User: The target is a Peptidase M41 FtsH extracellular domain-containing protein from Chamaesiphon polymorphus, possibly just one domain of it: MTIVTIASACDTTFFQKSDSVTNTLAYPEFIAKVKQKQIEKAGISADRTQALVEAKDGKKTIVKLSPDDSQLINILTENAVDIYVIPVRNFNK

The starting binder is a nanobody, numbered sequentially along its chain: QVQLVQSGGGLVQAGGSLRLSCAASVRTFSNYSMGWYRQAPGKQRELVADIDTDGSTFYADSGKGRFTISRDNAKNTVYLQMNRLKPEDTAVYYCHAIRVFTPRGVAWGQGTQVTVSS

How does it sit?

Advisor: Its CDR3 runs along a target strand, making backbone hydrogen bonds with Ile83 and Val85. The binder's framework residues Tyr37 and Trp108 rest against Ile73 on a target helix, and its CDR2 residue Asp50 forms a salt bridge with the target's Arg48. Every structure and outcome here comes from computational prediction, with nothing measured in a lab.

User: Consider F58K. Is it predicted to raise, lower or preserve binding?

Advisor: Preserve it, roughly. In CDR2, Phe58 only grazes the target's Pro67, while lysine lies against the target's Arg48. Any benefit from that contact may be offset by bringing positive charges together. The starting design remains the baseline.

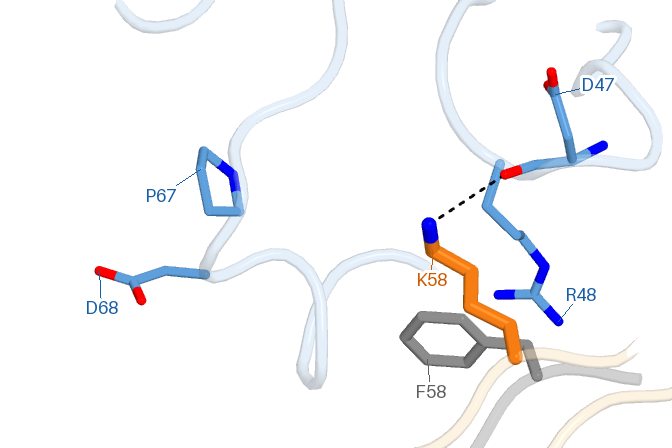
F58K near the target's Arg48 and Pro67, with the old side chain gray, the new one orange and target residues blue. Here and below, any dashes link polar atoms that lie close in one sampled model; a bond that most other predictions lack is treated as absent in the text.

User: How does R99Y look for binding?

Advisor: Poor; predicted binding deteriorates. Arg99 in CDR3 bonds to the target's Val85 through its backbone, and the tyrosine variant cannot be placed reliably. Tyrosine could make the same bond, so the contacts don't explain the loss.

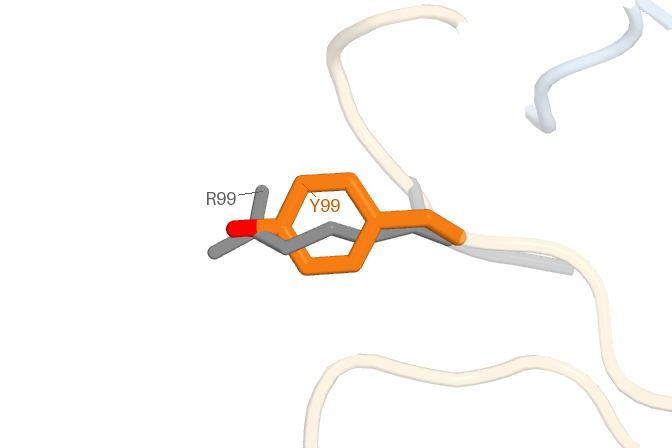
R99Y, with no target residue close enough to be drawn.

User: Would you label the I98L variant a gain, a loss or neutral?

Advisor: A predicted loss. Ile98 in CDR3 nestles against the target's Ile83, Tyr84 and Val85; with leucine, the binding geometry is uncertain. Both are hydrophobic, so isoleucine's shape probably matters. It branches close to the backbone, which suits an extended strand.

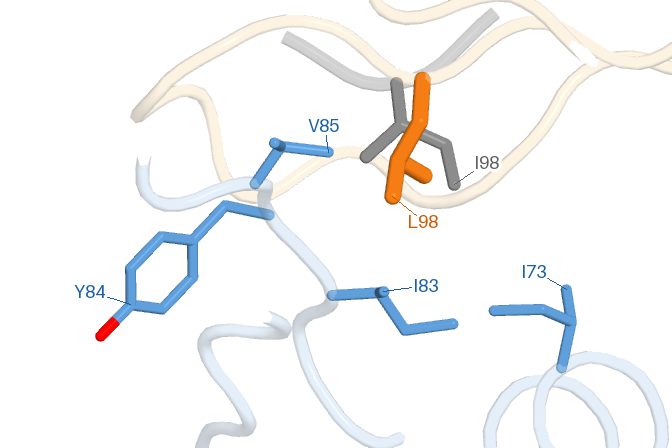
I98L with the target's Ile73, Ile83, Tyr84 and Val85.

User: Does F101G together with G105K improve binding?

Advisor: Yes, in the prediction. At CDR3 position 101, glycine gives up phenylalanine's contacts with the target's Pro87 and Asn90 but keeps the backbone bond to Val85. Position 105 loses its backbone bond to the target's Ile83, and the lysine just reaches Asp82, an opposite charge.

Elsewhere, the binder's Tyr37 gains a hydrogen bond to the backbone of Ile73, its Trp108 gains one to Thr77, and its Ile98 now meets Ile73. The nanobody seems to settle better against the target helix, though neither replacement can be credited alone. This variant becomes the baseline.

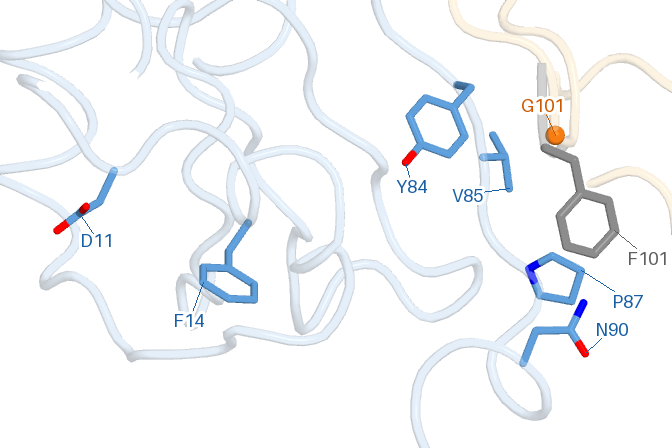
F101G with the target's Tyr84, Val85, Pro87 and Asn90.

User: Consider P103S. Should binding rise, fall or hold?

Advisor: Fall sharply, by prediction. In the baseline, the ring of Pro103 in CDR3 lies against the target's Lys41 and Tyr84. Small, polar serine offers less surface and more flexibility, and no dependable arrangement emerges.

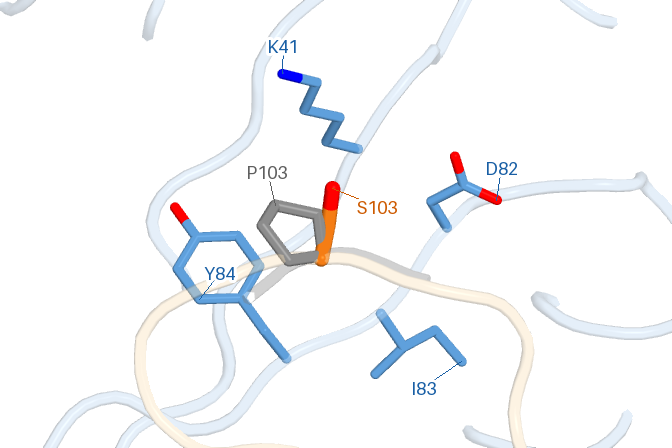
P103S beside the target's Lys41 and Tyr84.

User: How does P103L look?

Advisor: Very poor; modelled binding drops steeply. Leucine could in principle supply a nonpolar surface for the target's Tyr84, yet the complex is no longer predicted with confidence. Hydrophobicity alone apparently cannot replace proline.

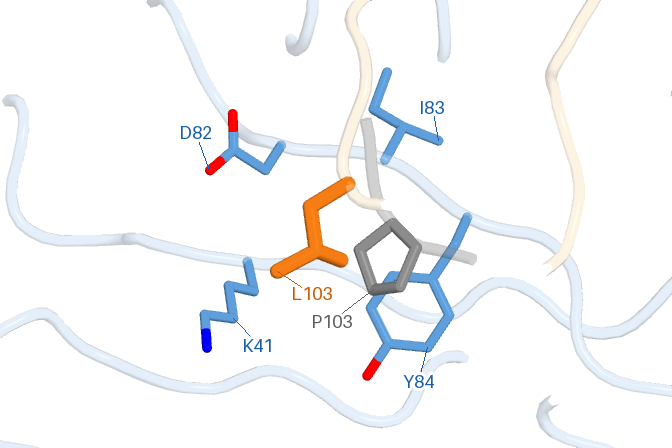
P103L beside the target's Lys41 and Tyr84.

User: Gain, loss or neutral for P103D?

Advisor: A large predicted loss. Aspartate puts a negative charge where proline meets the target's Lys41, but the target's acidic Asp82 is also nearby. The placement is too uncertain to show any new pairing.

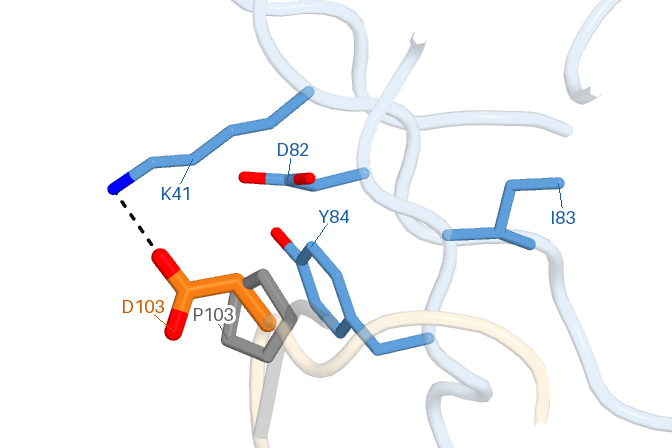
P103D with the target's Lys41, Asp82 and Tyr84.

User: Does P103G improve binding?

Advisor: No, it is expected to make binding far worse, again without a trustworthy structure. Glycine removes the side chain facing the target's Lys41 and Tyr84 and loosens the backbone. All these substitutes lack proline's ring, which probably both shapes CDR3 and fits this surface.

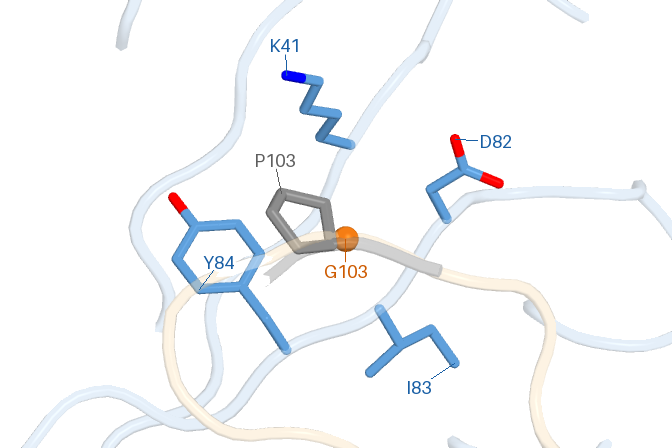
P103G beside the target's Lys41 and Tyr84.

User: Consider F58Y with G101Y. Do they raise, lower or preserve binding?

Advisor: They roughly preserve predicted binding. Tyr58 keeps phenylalanine's contact with the target's Pro67 and adds a hydrogen bond to its backbone. Tyr101 retains glycine's backbone bond to the target's Val85, touches Cys10 and Pro87, and hydrogen-bonds to Asn90. The binder's Ser33 also closes in on Val85. These extra contacts bring no clear advantage, so the baseline stands.

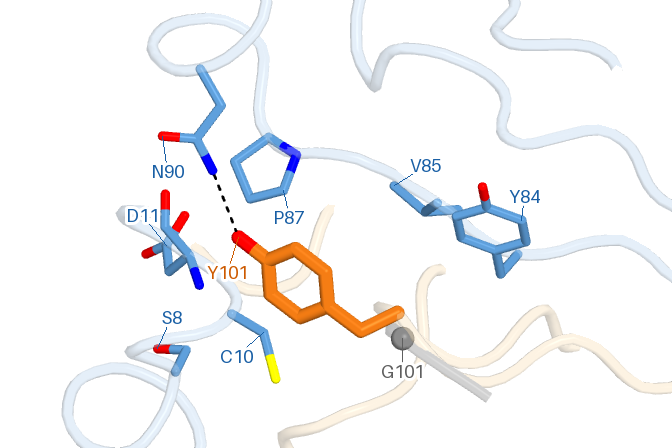
G101Y with the target's Cys10, Val85, Pro87 and Asn90, the old binder laid onto the new pose.

User: How does V100A look for binding?

Advisor: Poor; computed binding weakens. Val100 in CDR3 covers the target's Val85 and Pro87, whereas alanine only brushes Val85. The shorter side chain likely leaves this nonpolar patch underfilled.

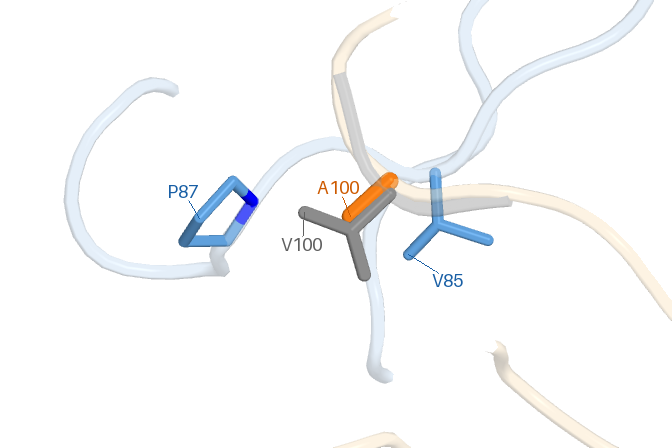
V100A with the target's Val85 and Pro87.

User: What label does P103L with R104W get?

Advisor: Loss, and a large one in the prediction. The baseline has Pro103 against the target's Lys41 and Tyr84, and Arg104 bonded backbone to backbone with its Ile83. The variant has no reliable fit. P103L alone already does comparable damage, so we learn only that tryptophan doesn't rescue it.

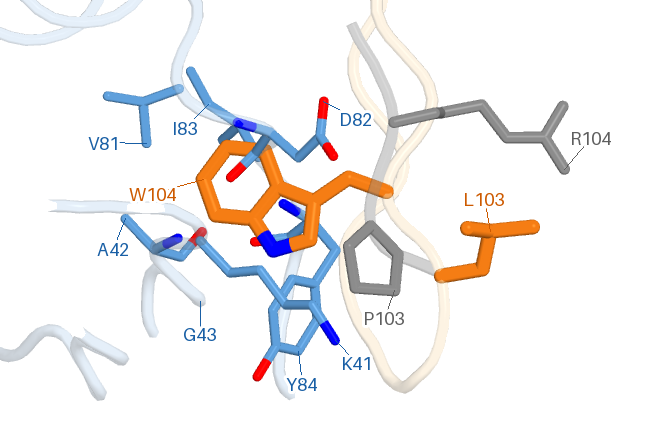
R104W and P103L near the target's Lys41, Ile83 and Tyr84, the variant laid onto the earlier design's pose.

User: Does R104A with V106I improve binding?

Advisor: No, predicted binding worsens, and the nanobody shifts. In CDR3, Arg104 bonds to the target's Ile83 and Val106 sits against Ile73 and Ile83. In the variant, Ala104 skims the target's Asn23, Leu52 and Lys60, while Ile106 meets Leu52, Glu54 and Lys60. The binder's Tyr37 and Leu47 also lose their bonds to Ile73 and Ser70, respectively. Either replacement could be responsible.

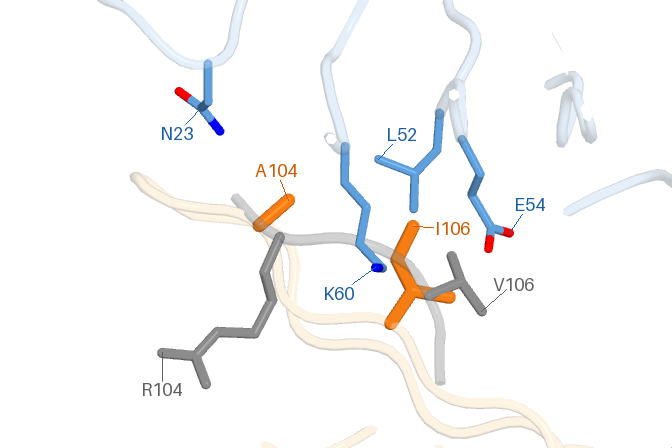
V106I and R104A with the target's Asn23, Leu52, Glu54 and Lys60, the old binder laid onto the new pose.

User: Consider T102F with V106L. Which way does binding go?

Advisor: Far down, according to the prediction, with the binder's position unresolved. Thr102 in CDR3 lightly contacts the target's Ile83 and Tyr84, and Val106 fits against its Ile73 and Ile83. Both replacements add bulk, so crowding is plausible, but their effects can't be separated.

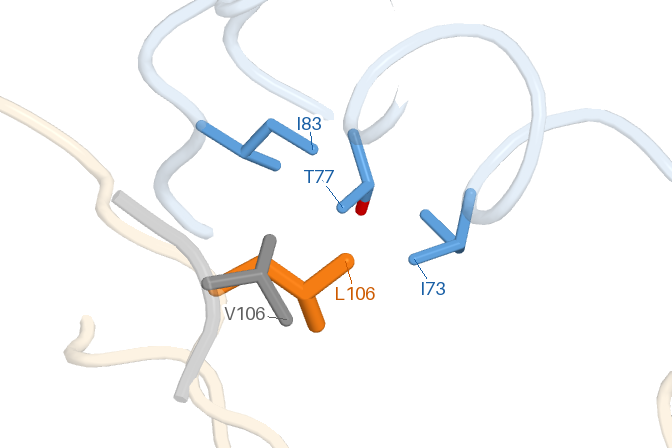
V106L with the target's Ile73, Thr77 and Ile83, the variant laid onto the earlier design's pose.

User: How does S33A with I98N look?

Advisor: Very poor; expected binding falls heavily and no clear docking remains. Ser33 in CDR1 is only marginally in contact with the target's Val85, while Ile98 spans its Ile73, Ile83, Tyr84 and Val85. A polar asparagine on that hydrophobic surface is the likelier cause, especially as even leucine costs something there, though S33A may contribute.

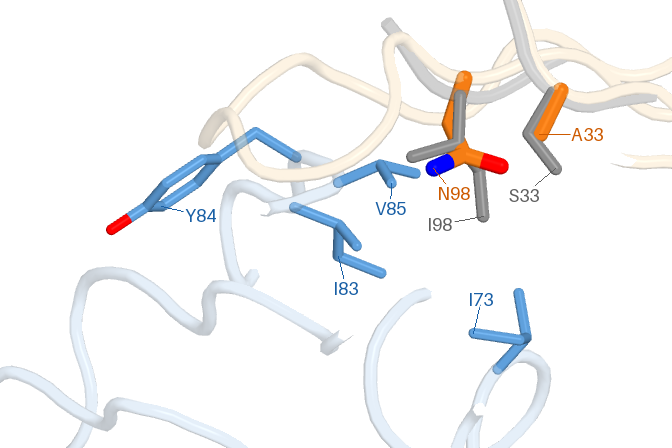
I98N and S33A with the target's Ile73, Ile83, Tyr84 and Val85, the variant laid onto the earlier design's pose.

User: Is D52N a gain, a loss or neutral?

Advisor: A predicted gain. Asp52 in CDR2 sits at the fringe of the target's Ala46 and Val85, whereas asparagine hydrogen-bonds to the backbone of Ala46. Its amide can donate a hydrogen bond, which charged aspartate cannot, and shedding a charge beside nonpolar residues may also help. D52N joins the baseline.

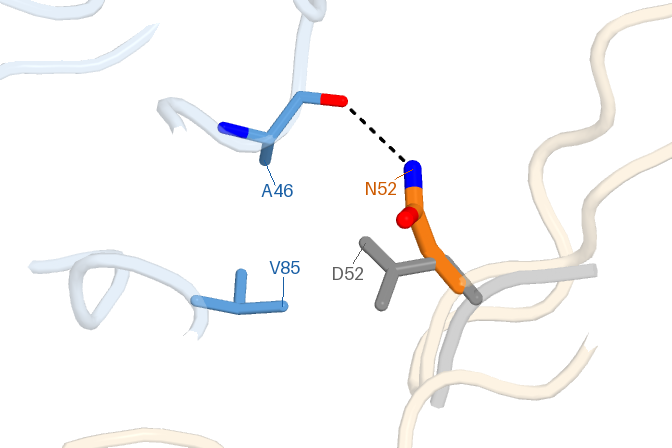
D52N with the target's Ala46 and Val85.

User: Does F58K improve binding on this baseline?

Advisor: Yes, modelled binding improves, and the replacement is kept. Phe58 rests on the target's Pro67, while lysine makes only glancing contact with its Arg48, so the contacts don't account for the gain. The same replacement is about neutral in the starting design, suggesting that its effect depends on the rest of the binder.

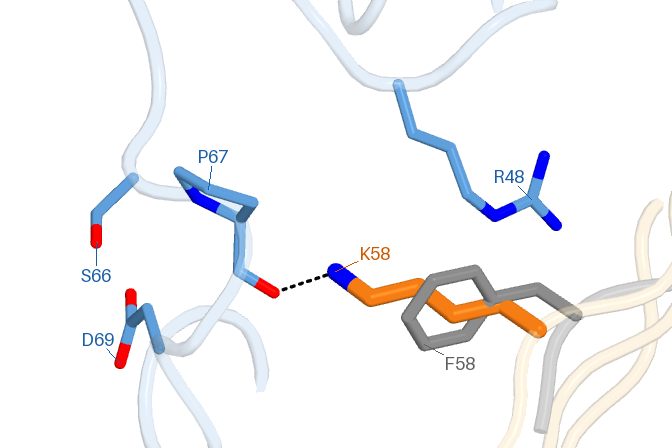
F58K with the target's Arg48, Ser66, Pro67 and Asp69.

User: Which design comes out best overall?

Advisor: The one carrying D52N, F58K, F101G and G105K: QVQLVQSGGGLVQAGGSLRLSCAASVRTFSNYSMGWYRQAPGKQRELVADINTDGSTKYADSGKGRFTISRDNAKNTVYLQMNRLKPEDTAVYYCHAIRVGTPRKVAWGQGTQVTVSS

Its predicted binding is far better than the starting design's, and its interface is modelled confidently. Here the binder's Lys105 forms a salt bridge with the target's Asp82 and leans on Ala80.

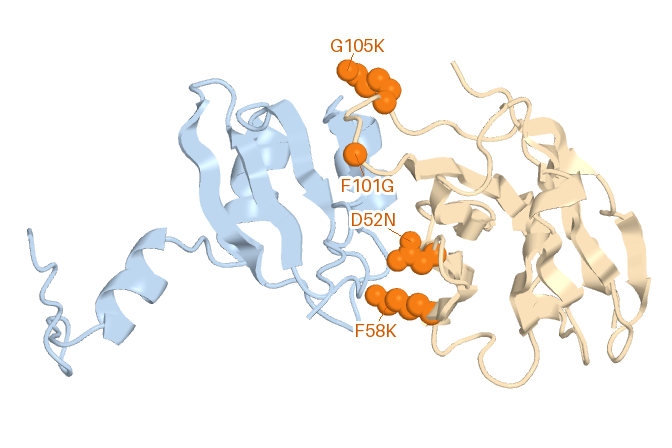
The whole final complex, with the target pale blue, the binder pale orange and side chains that differ from the start as orange spheres.

User: So what does this target want from a binder?

Advisor: The predictions favor a CDR3 that pairs its backbone with the target's Ile83 and Val85 and covers the neighboring nonpolar surface. On the binder, that means isoleucine at 98, valine's bulk at 100 and, above all, proline at 103. Arg99 is worth keeping, as are Arg104 and Val106, though those two are changed only in combinations.

Around that core, the favored binder holds the target helix with Tyr37 and Trp108, bonds Leu47 to the target's Ser70, and pairs Asp50 with its Arg48. It offers a neutral hydrogen-bond donor at 52 for the target's Ala46. Lysine at 105, introduced with glycine at 101, complements the target's Asp82. Positions 58 and 101 appear more tolerant, with lysine preferred at 58 in the improved background.

The predictions argue against replacing Pro103, shrinking Val100, or reshaping position 98, and more tentatively against polarity at 98 or extra bulk at 102 and 106.